Substitutions in a minibinder against an OB-fold protein

A tryptophan on a beta strand, with a second tryptophan and a phenylalanine on the same surface, was the landmark of this site. The target was a nucleic acid binding OB-fold protein (tRNA/helicase-type) from Thermoproteota, and the binder was a helical design of 65 residues.

Target sequence: MSESVTKIINLKPGMENINTAVRVLEALGTRTIDTKAGTRTLGEYIVGDDTGRVKLVVWGSKAGSLASGDVVEIRNAWVTVFKGEVQLNAGKNSSIEKLSDDAVPPADAIPDESPKAEGGAMPPRRPRSGGRFGGRGRGRGYR

Starting binder: SSEEEEYEEAAYLIRYVRRLGRERGISPEDVQYIIQMVIGMVRNGISPEEIEDIIDYLIEEILNQ

Folding the sequences together gives this model.
């Protein structure tokens, strides 16, 4: 019995110990980093579920093992924010295990929605006033 | 305790990131990104020596964009 699965659209900055089930939509490449302890590999991917898409960074020996179309459960992942975008990370203490192909929708059924890096949809404090000078919808429609 | 050891390792690495960020002109937003990666890597048992090398890599990646 698996623990609860976090949906991609609900990923928020600061989340850790995330379990999620996703389809690999795109493999963006792998890179090798030379460290004093040897080489370390990272892989970059776009992954998704029935709620949205997110960039995934995989660190370590599993970094090159994922391919477009793979359906996997990732356990013990964590979130970072880069240039205003939420990213999911899996590392040495994460697990990535293959699931059946029907555990996650096909790529063409996965929404183009992505999780928000901040409370971007959330209105801030309040009011203000508005667009007297800039008079229009240039500001954020929040609040 | 091991929680205190993780804290000390993270604190050292965070100071390292902030120093390099000032030296290399990395934006505060990018510095924060690297700090978040450091915290995750420390919690994942990656050694401080290895994390320093990964920090250097991340800074170079940011500067080459």

At the start, binder helix 2 lay against target Trp59, Trp78 and Phe82, while helix 3 ran past target Arg31, Lys36 and Arg40. Each variant was made from the best design so far, the incumbent. All structures and outcomes came from computer prediction, and none was confirmed by experiment.

1. E29R/R43E/L58M weakened the modelled interaction. Binder Arg43 in helix 2 had formed a salt bridge with target Glu16, so the charge reversal may have introduced repulsion. Binder Glu29 had no steady partner, and Leu58 only grazed target Trp59. The variant could not be placed reliably, leaving its contacts unknown.

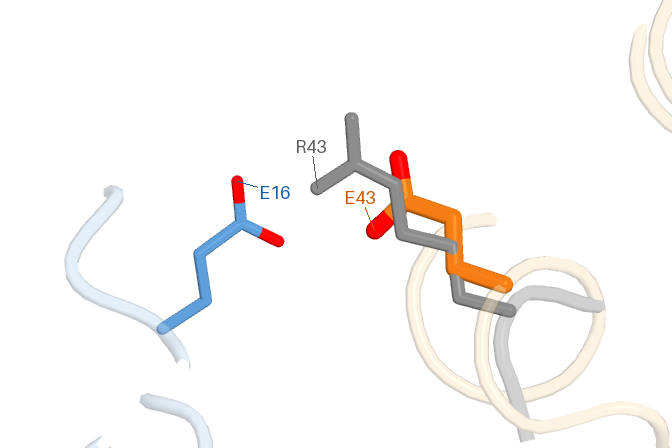
R43E beside target Glu16, with the old side chain gray, the new one orange and the target residue blue. Throughout, dashed lines are the polar contacts of just the one model drawn; the text goes by what most predictions agree on, which may be fewer bonds.

2. E61L/I62A came out behind in the prediction, with no dependable binding geometry. In helix 3, Glu61 had paired with target Arg31, and Ile62 had rested on target Phe82. Losing the charge, the nonpolar bulk or both could explain the result.

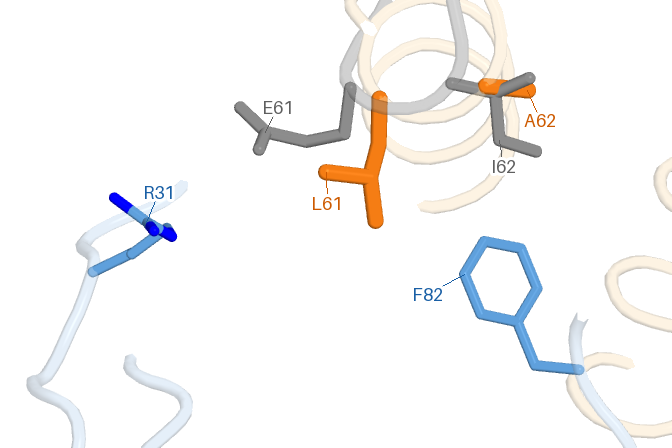
E61L/I62A with target Arg31 and Phe82.

3. With Q32Y/Y33F/I46D, predicted affinity was much higher, and the variant became the incumbent. In the binder's loop, Asp46 turned a packing contact with target Arg40 into a salt bridge, plausibly a better match for that charge, although binder Glu50 lost its own bridge there. In helix 2, Phe33 kept the tyrosine's contacts with target Thr80, Val81 and Phe82, and Tyr32 brushed target Pro13. Binder Met37 and Met41 gained contact with target Trp78 and Trp59, respectively. No single substitution could be credited.

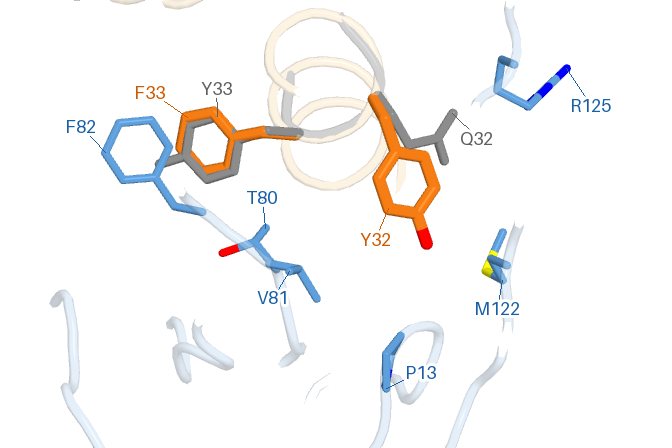
Q32Y/Y33F with target Pro13, Thr80, Val81 and Phe82.

4. D46Q/E50S/E61L was computed to be strongly unfavorable. The three binder acids had formed salt bridges with target Arg40, Lys92 and Arg31, respectively. No reliable complex emerged, perhaps because neutral side chains no longer complemented this basic surface.

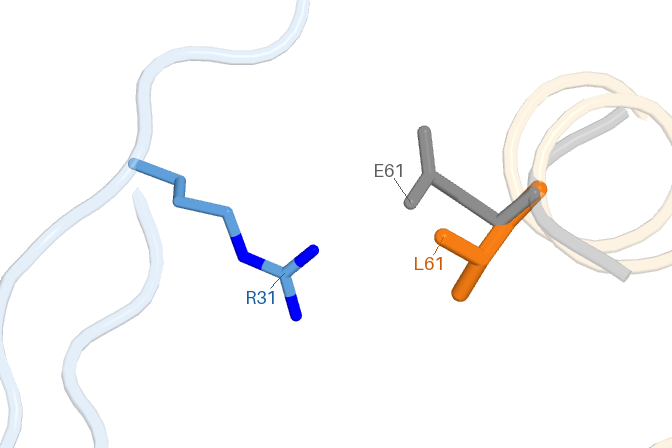
E61L next to target Arg31.

5. Q36L/N44Q came out ahead in the prediction and was carried forward. In helix 2, Leu36 gave up a hydrogen bond to the backbone of target Val81 but added contact with target Pro13 and Gly14. The longer Gln44 kept hydrogen bonds to the target backbone at Asn76, Lys92 and Asn93 and reached that of Ser94 too. Binder Tyr32 also settled against target Val81. Either the nonpolar packing or the amide's reach may have helped.

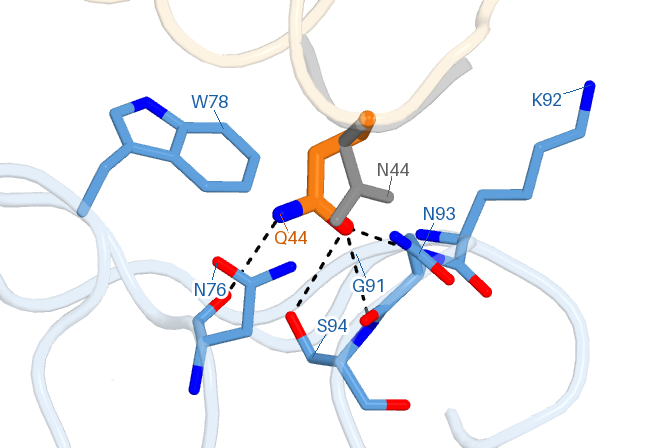
N44Q among target Asn76, Trp78, Lys92, Asn93 and Ser94.

6. The modelled interaction became much weaker with Y7H/G40M/D53Y. In helix 3, Tyr53 still touched target Thr35 and Lys36 but lost the aspartate's hydrogen bonds and salt bridge. Met40 put bulk against target Glu16 and Trp78, which glycine had scarcely reached. The binder shifted, and its Phe33 left target Thr80 and Phe82. Lost polar bonds or crowding seemed likelier causes than position 7 in helix 1, which made no steady contact.

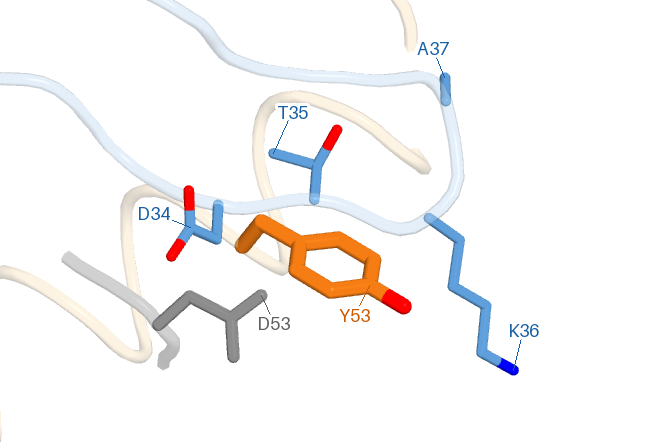
D53Y with target Thr35 and Lys36.

7. R18T/F33L/I62V was expected to hurt badly. In a shifted complex, binder Leu33 touched target Val81 and Met122 but no longer Thr80 or Phe82, and the shorter Val62 also lost target Phe82. Binder position 18 had no steady partner before or after. Smaller side chains probably covered the target's aromatic patch less well.

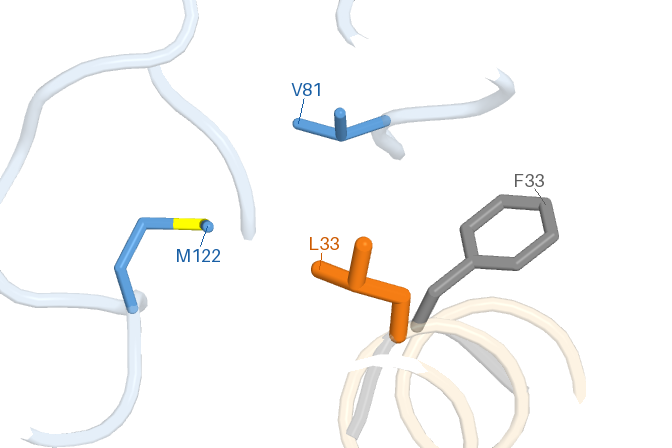
F33L with target Val81 and Met122.

8. E4D/L36W/D53Q lowered predicted affinity. The binder moved, and its bulky Trp36 met target residues Met122 to Pro124 instead of Pro13 and Thr80. Binder Gln53 kept a hydrogen bond to target Thr35 but lost the bonds to Lys36, again suggesting that an acid suited this position. Residue 4 in helix 1 stayed out of the interface.

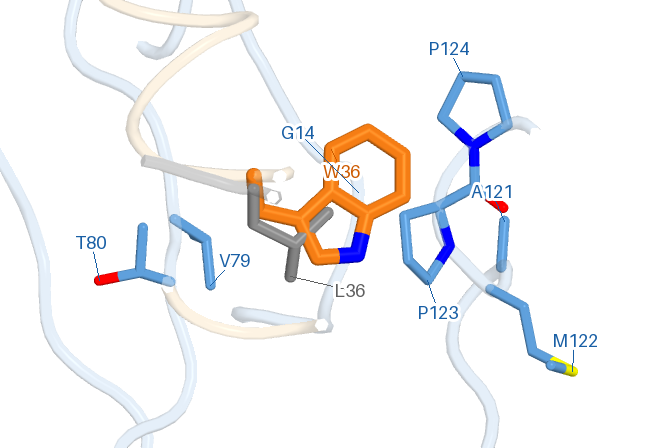
L36W with target Gly14, Thr80, Met122, Pro123 and Pro124.

9. F33L/M37F/G40F fell far behind in the prediction. All three substitutions lay in helix 2. Leu33 retained only target Val81, Phe37 traded target Trp78 and Asn89 for Phe82, and Phe40 pressed on target Gly14, Glu16 and Trp78. The added rings may have displaced the helix, since the binder shifted and its Gln44 lost the bond to target Asn76.

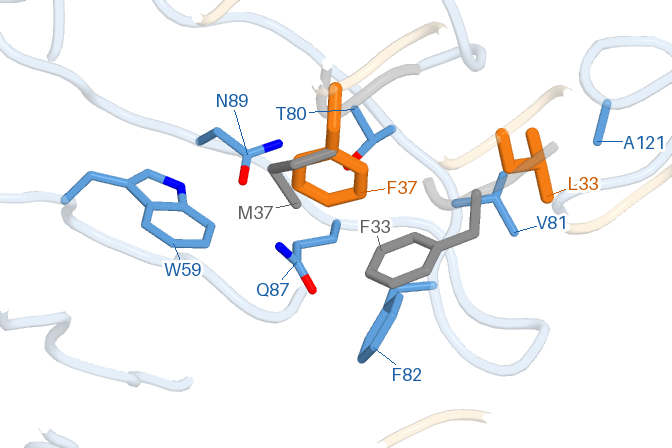
F33L/M37F with target Trp59, Thr80, Val81 and Phe82.

10. For Y32A/L36V/D46V, the computed effect was highly unfavorable, and the binder's placement was uncertain. Its Tyr32 had covered target Val81, Leu36 had touched target Pro13, Gly14 and Thr80, and Asp46 had paired with target Arg40. Trimming that packing while removing the charge probably left too little to hold it.

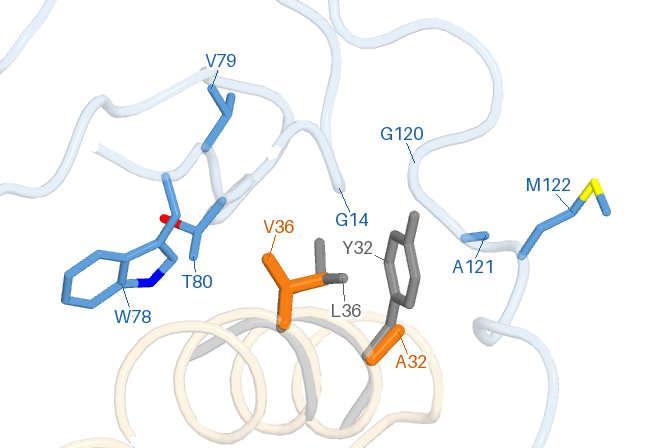
Y32A/L36V near target Gly14, Trp78 and Thr80.

11. M37N/Y57W/E61D strengthened the modelled interaction and became the incumbent. Binder Asn37 exchanged methionine's broad packing for a hydrogen bond to target Trp78. In helix 3, Trp57 lost tyrosine's hydrogen bond to target Arg31 but spread its larger ring over target Arg31, Ile33 and Leu42, while Asp61 kept the salt bridge to that arginine. The binder shifted, and its Glu50 regained a bridge to target Arg40. Any of these changes may have contributed.

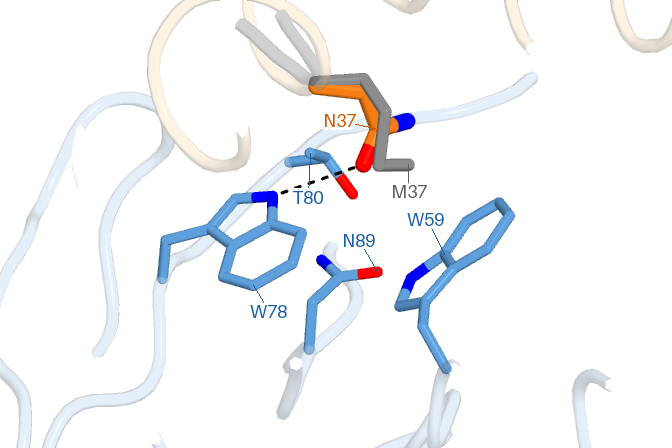
M37N with target Trp59, Trp78, Thr80 and Asn89.

12. Predicted affinity dropped sharply with F33Y/W57R, and no trustworthy arrangement was found. Binder Arg57 would replace a ring lying on target Ile33 and Leu42 with a positive charge near target Arg31. That seemed the likelier problem, as the starting binder had accommodated Tyr33, although the two effects were not separated.

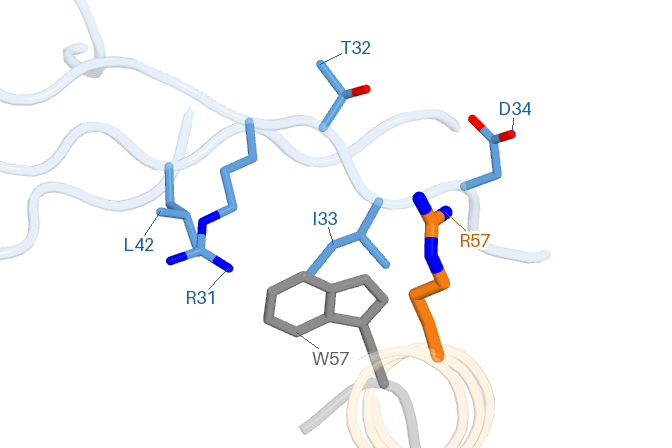
W57R with target Arg31, Ile33 and Leu42.

13. G40V/W57I left the modelled interaction much weaker and the new contacts undetermined. Binder Val40 may have crowded target Glu16 and Trp78, while Ile57 probably could not span the patch that tryptophan had covered.

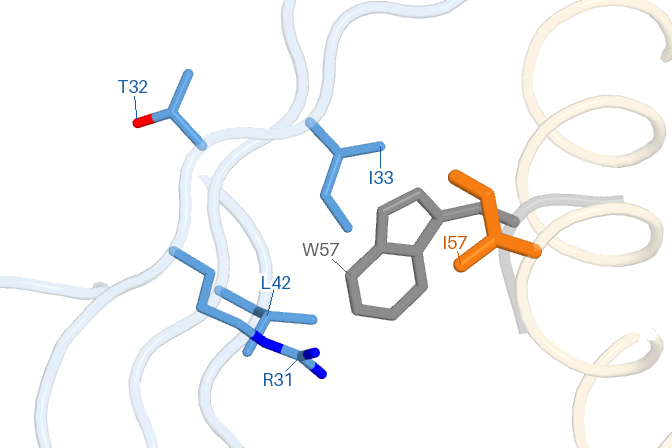
W57I beside target Arg31, Ile33 and Leu42.

14. R18Y/N37F/I39F was expected to hurt considerably. Binder Phe37 leaned on target Trp59 and Thr80 but could not make the hydrogen bond to Trp78. Tyr18 lost the contact that the incumbent's arginine made with target Arg125, and Phe39, like isoleucine, only skimmed target Glu16. The binder moved, breaking the bridge from its Asp30 to target Lys83. The new packing apparently did not repay these losses.

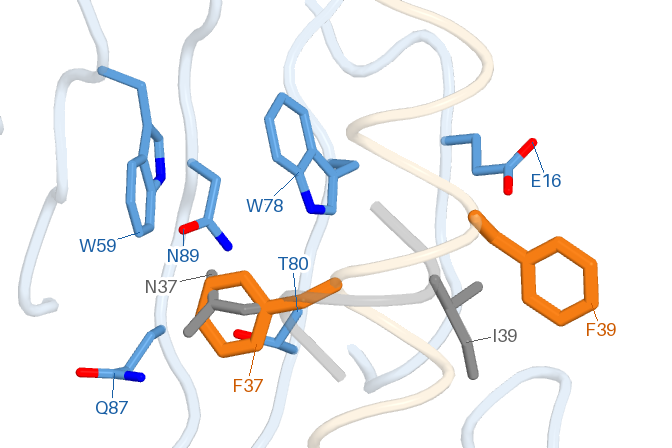
N37F/I39F with target Glu16, Trp59, Trp78 and Thr80.

15. Q44N/D46E/D61E was computed to be unfavorable. Both lengthened acids kept their salt bridges, and Glu46 added a hydrogen bond to the backbone of target Lys92. However, the shorter Asn44 no longer reached the backbone of target Ser94, and binder Gly45 lost its bond to target Lys92 as the complex shifted. Side-chain length may have mattered, though these mixed changes explained the result only partly.

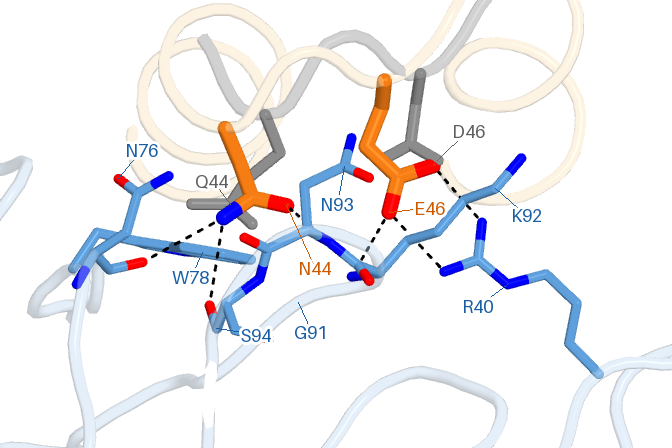
Q44N/D46E with target Arg40, Asn76, Lys92, Asn93 and Ser94.

16. R18K/I54E came out far behind in the prediction, without a credible bound position. Ile54 in helix 3 had sat against target Trp59, where burying a carboxylate would probably be costly. Lys18 kept the positive charge but may have disturbed the contact with target Arg125.

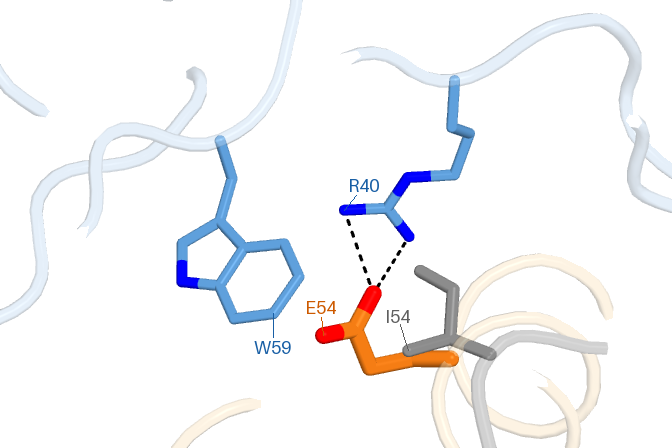
I54E with target Arg40 and Trp59.

The best design overall was variant 11, far ahead of the start in the prediction. It carried Q32Y/Y33F/Q36L/M37N/N44Q/I46D/Y57W/E61D.

Final binder: SSEEEEYEEAAYLIRYVRRLGRERGISPEDVYFIILNVIGMVRQGDSPEEIEDIIDWLIEDILNQ

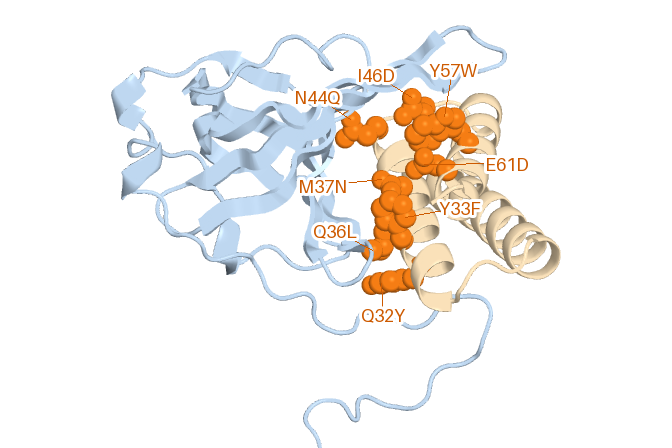
The final complex, with the target pale blue, the binder pale orange and the side chains that differ from the start as orange spheres.

Because substitutions always came in groups, preferences at single positions remained inferences. In binder helix 2, the predictions favored Phe33 against target Thr80, Val81 and Phe82, flanked by aromatic Tyr32 and medium-sized, nonpolar Leu36. They also favored binder amides at 37 and 44, with asparagine bonding to target Trp78 and glutamine reaching the target backbone at Asn76 and Lys92 to Ser94. Nonpolar binder Met41 and Ile54 covered target Trp59, Ile62 met target Phe82, and a broad ring at 57 covered target Arg31, Ile33 and Leu42. Binder acids matched the target's basic residues: Asp46 and Glu50 for Arg40, Asp53 for Lys36, and Asp61 for Arg31.

The predictions went against binders that neutralized those acids, enlarged Gly40, shrank Phe33 or Ile62, placed phenylalanine at 37 or tryptophan at 36, removed the ring at 57, or put glutamate at 43 or 54.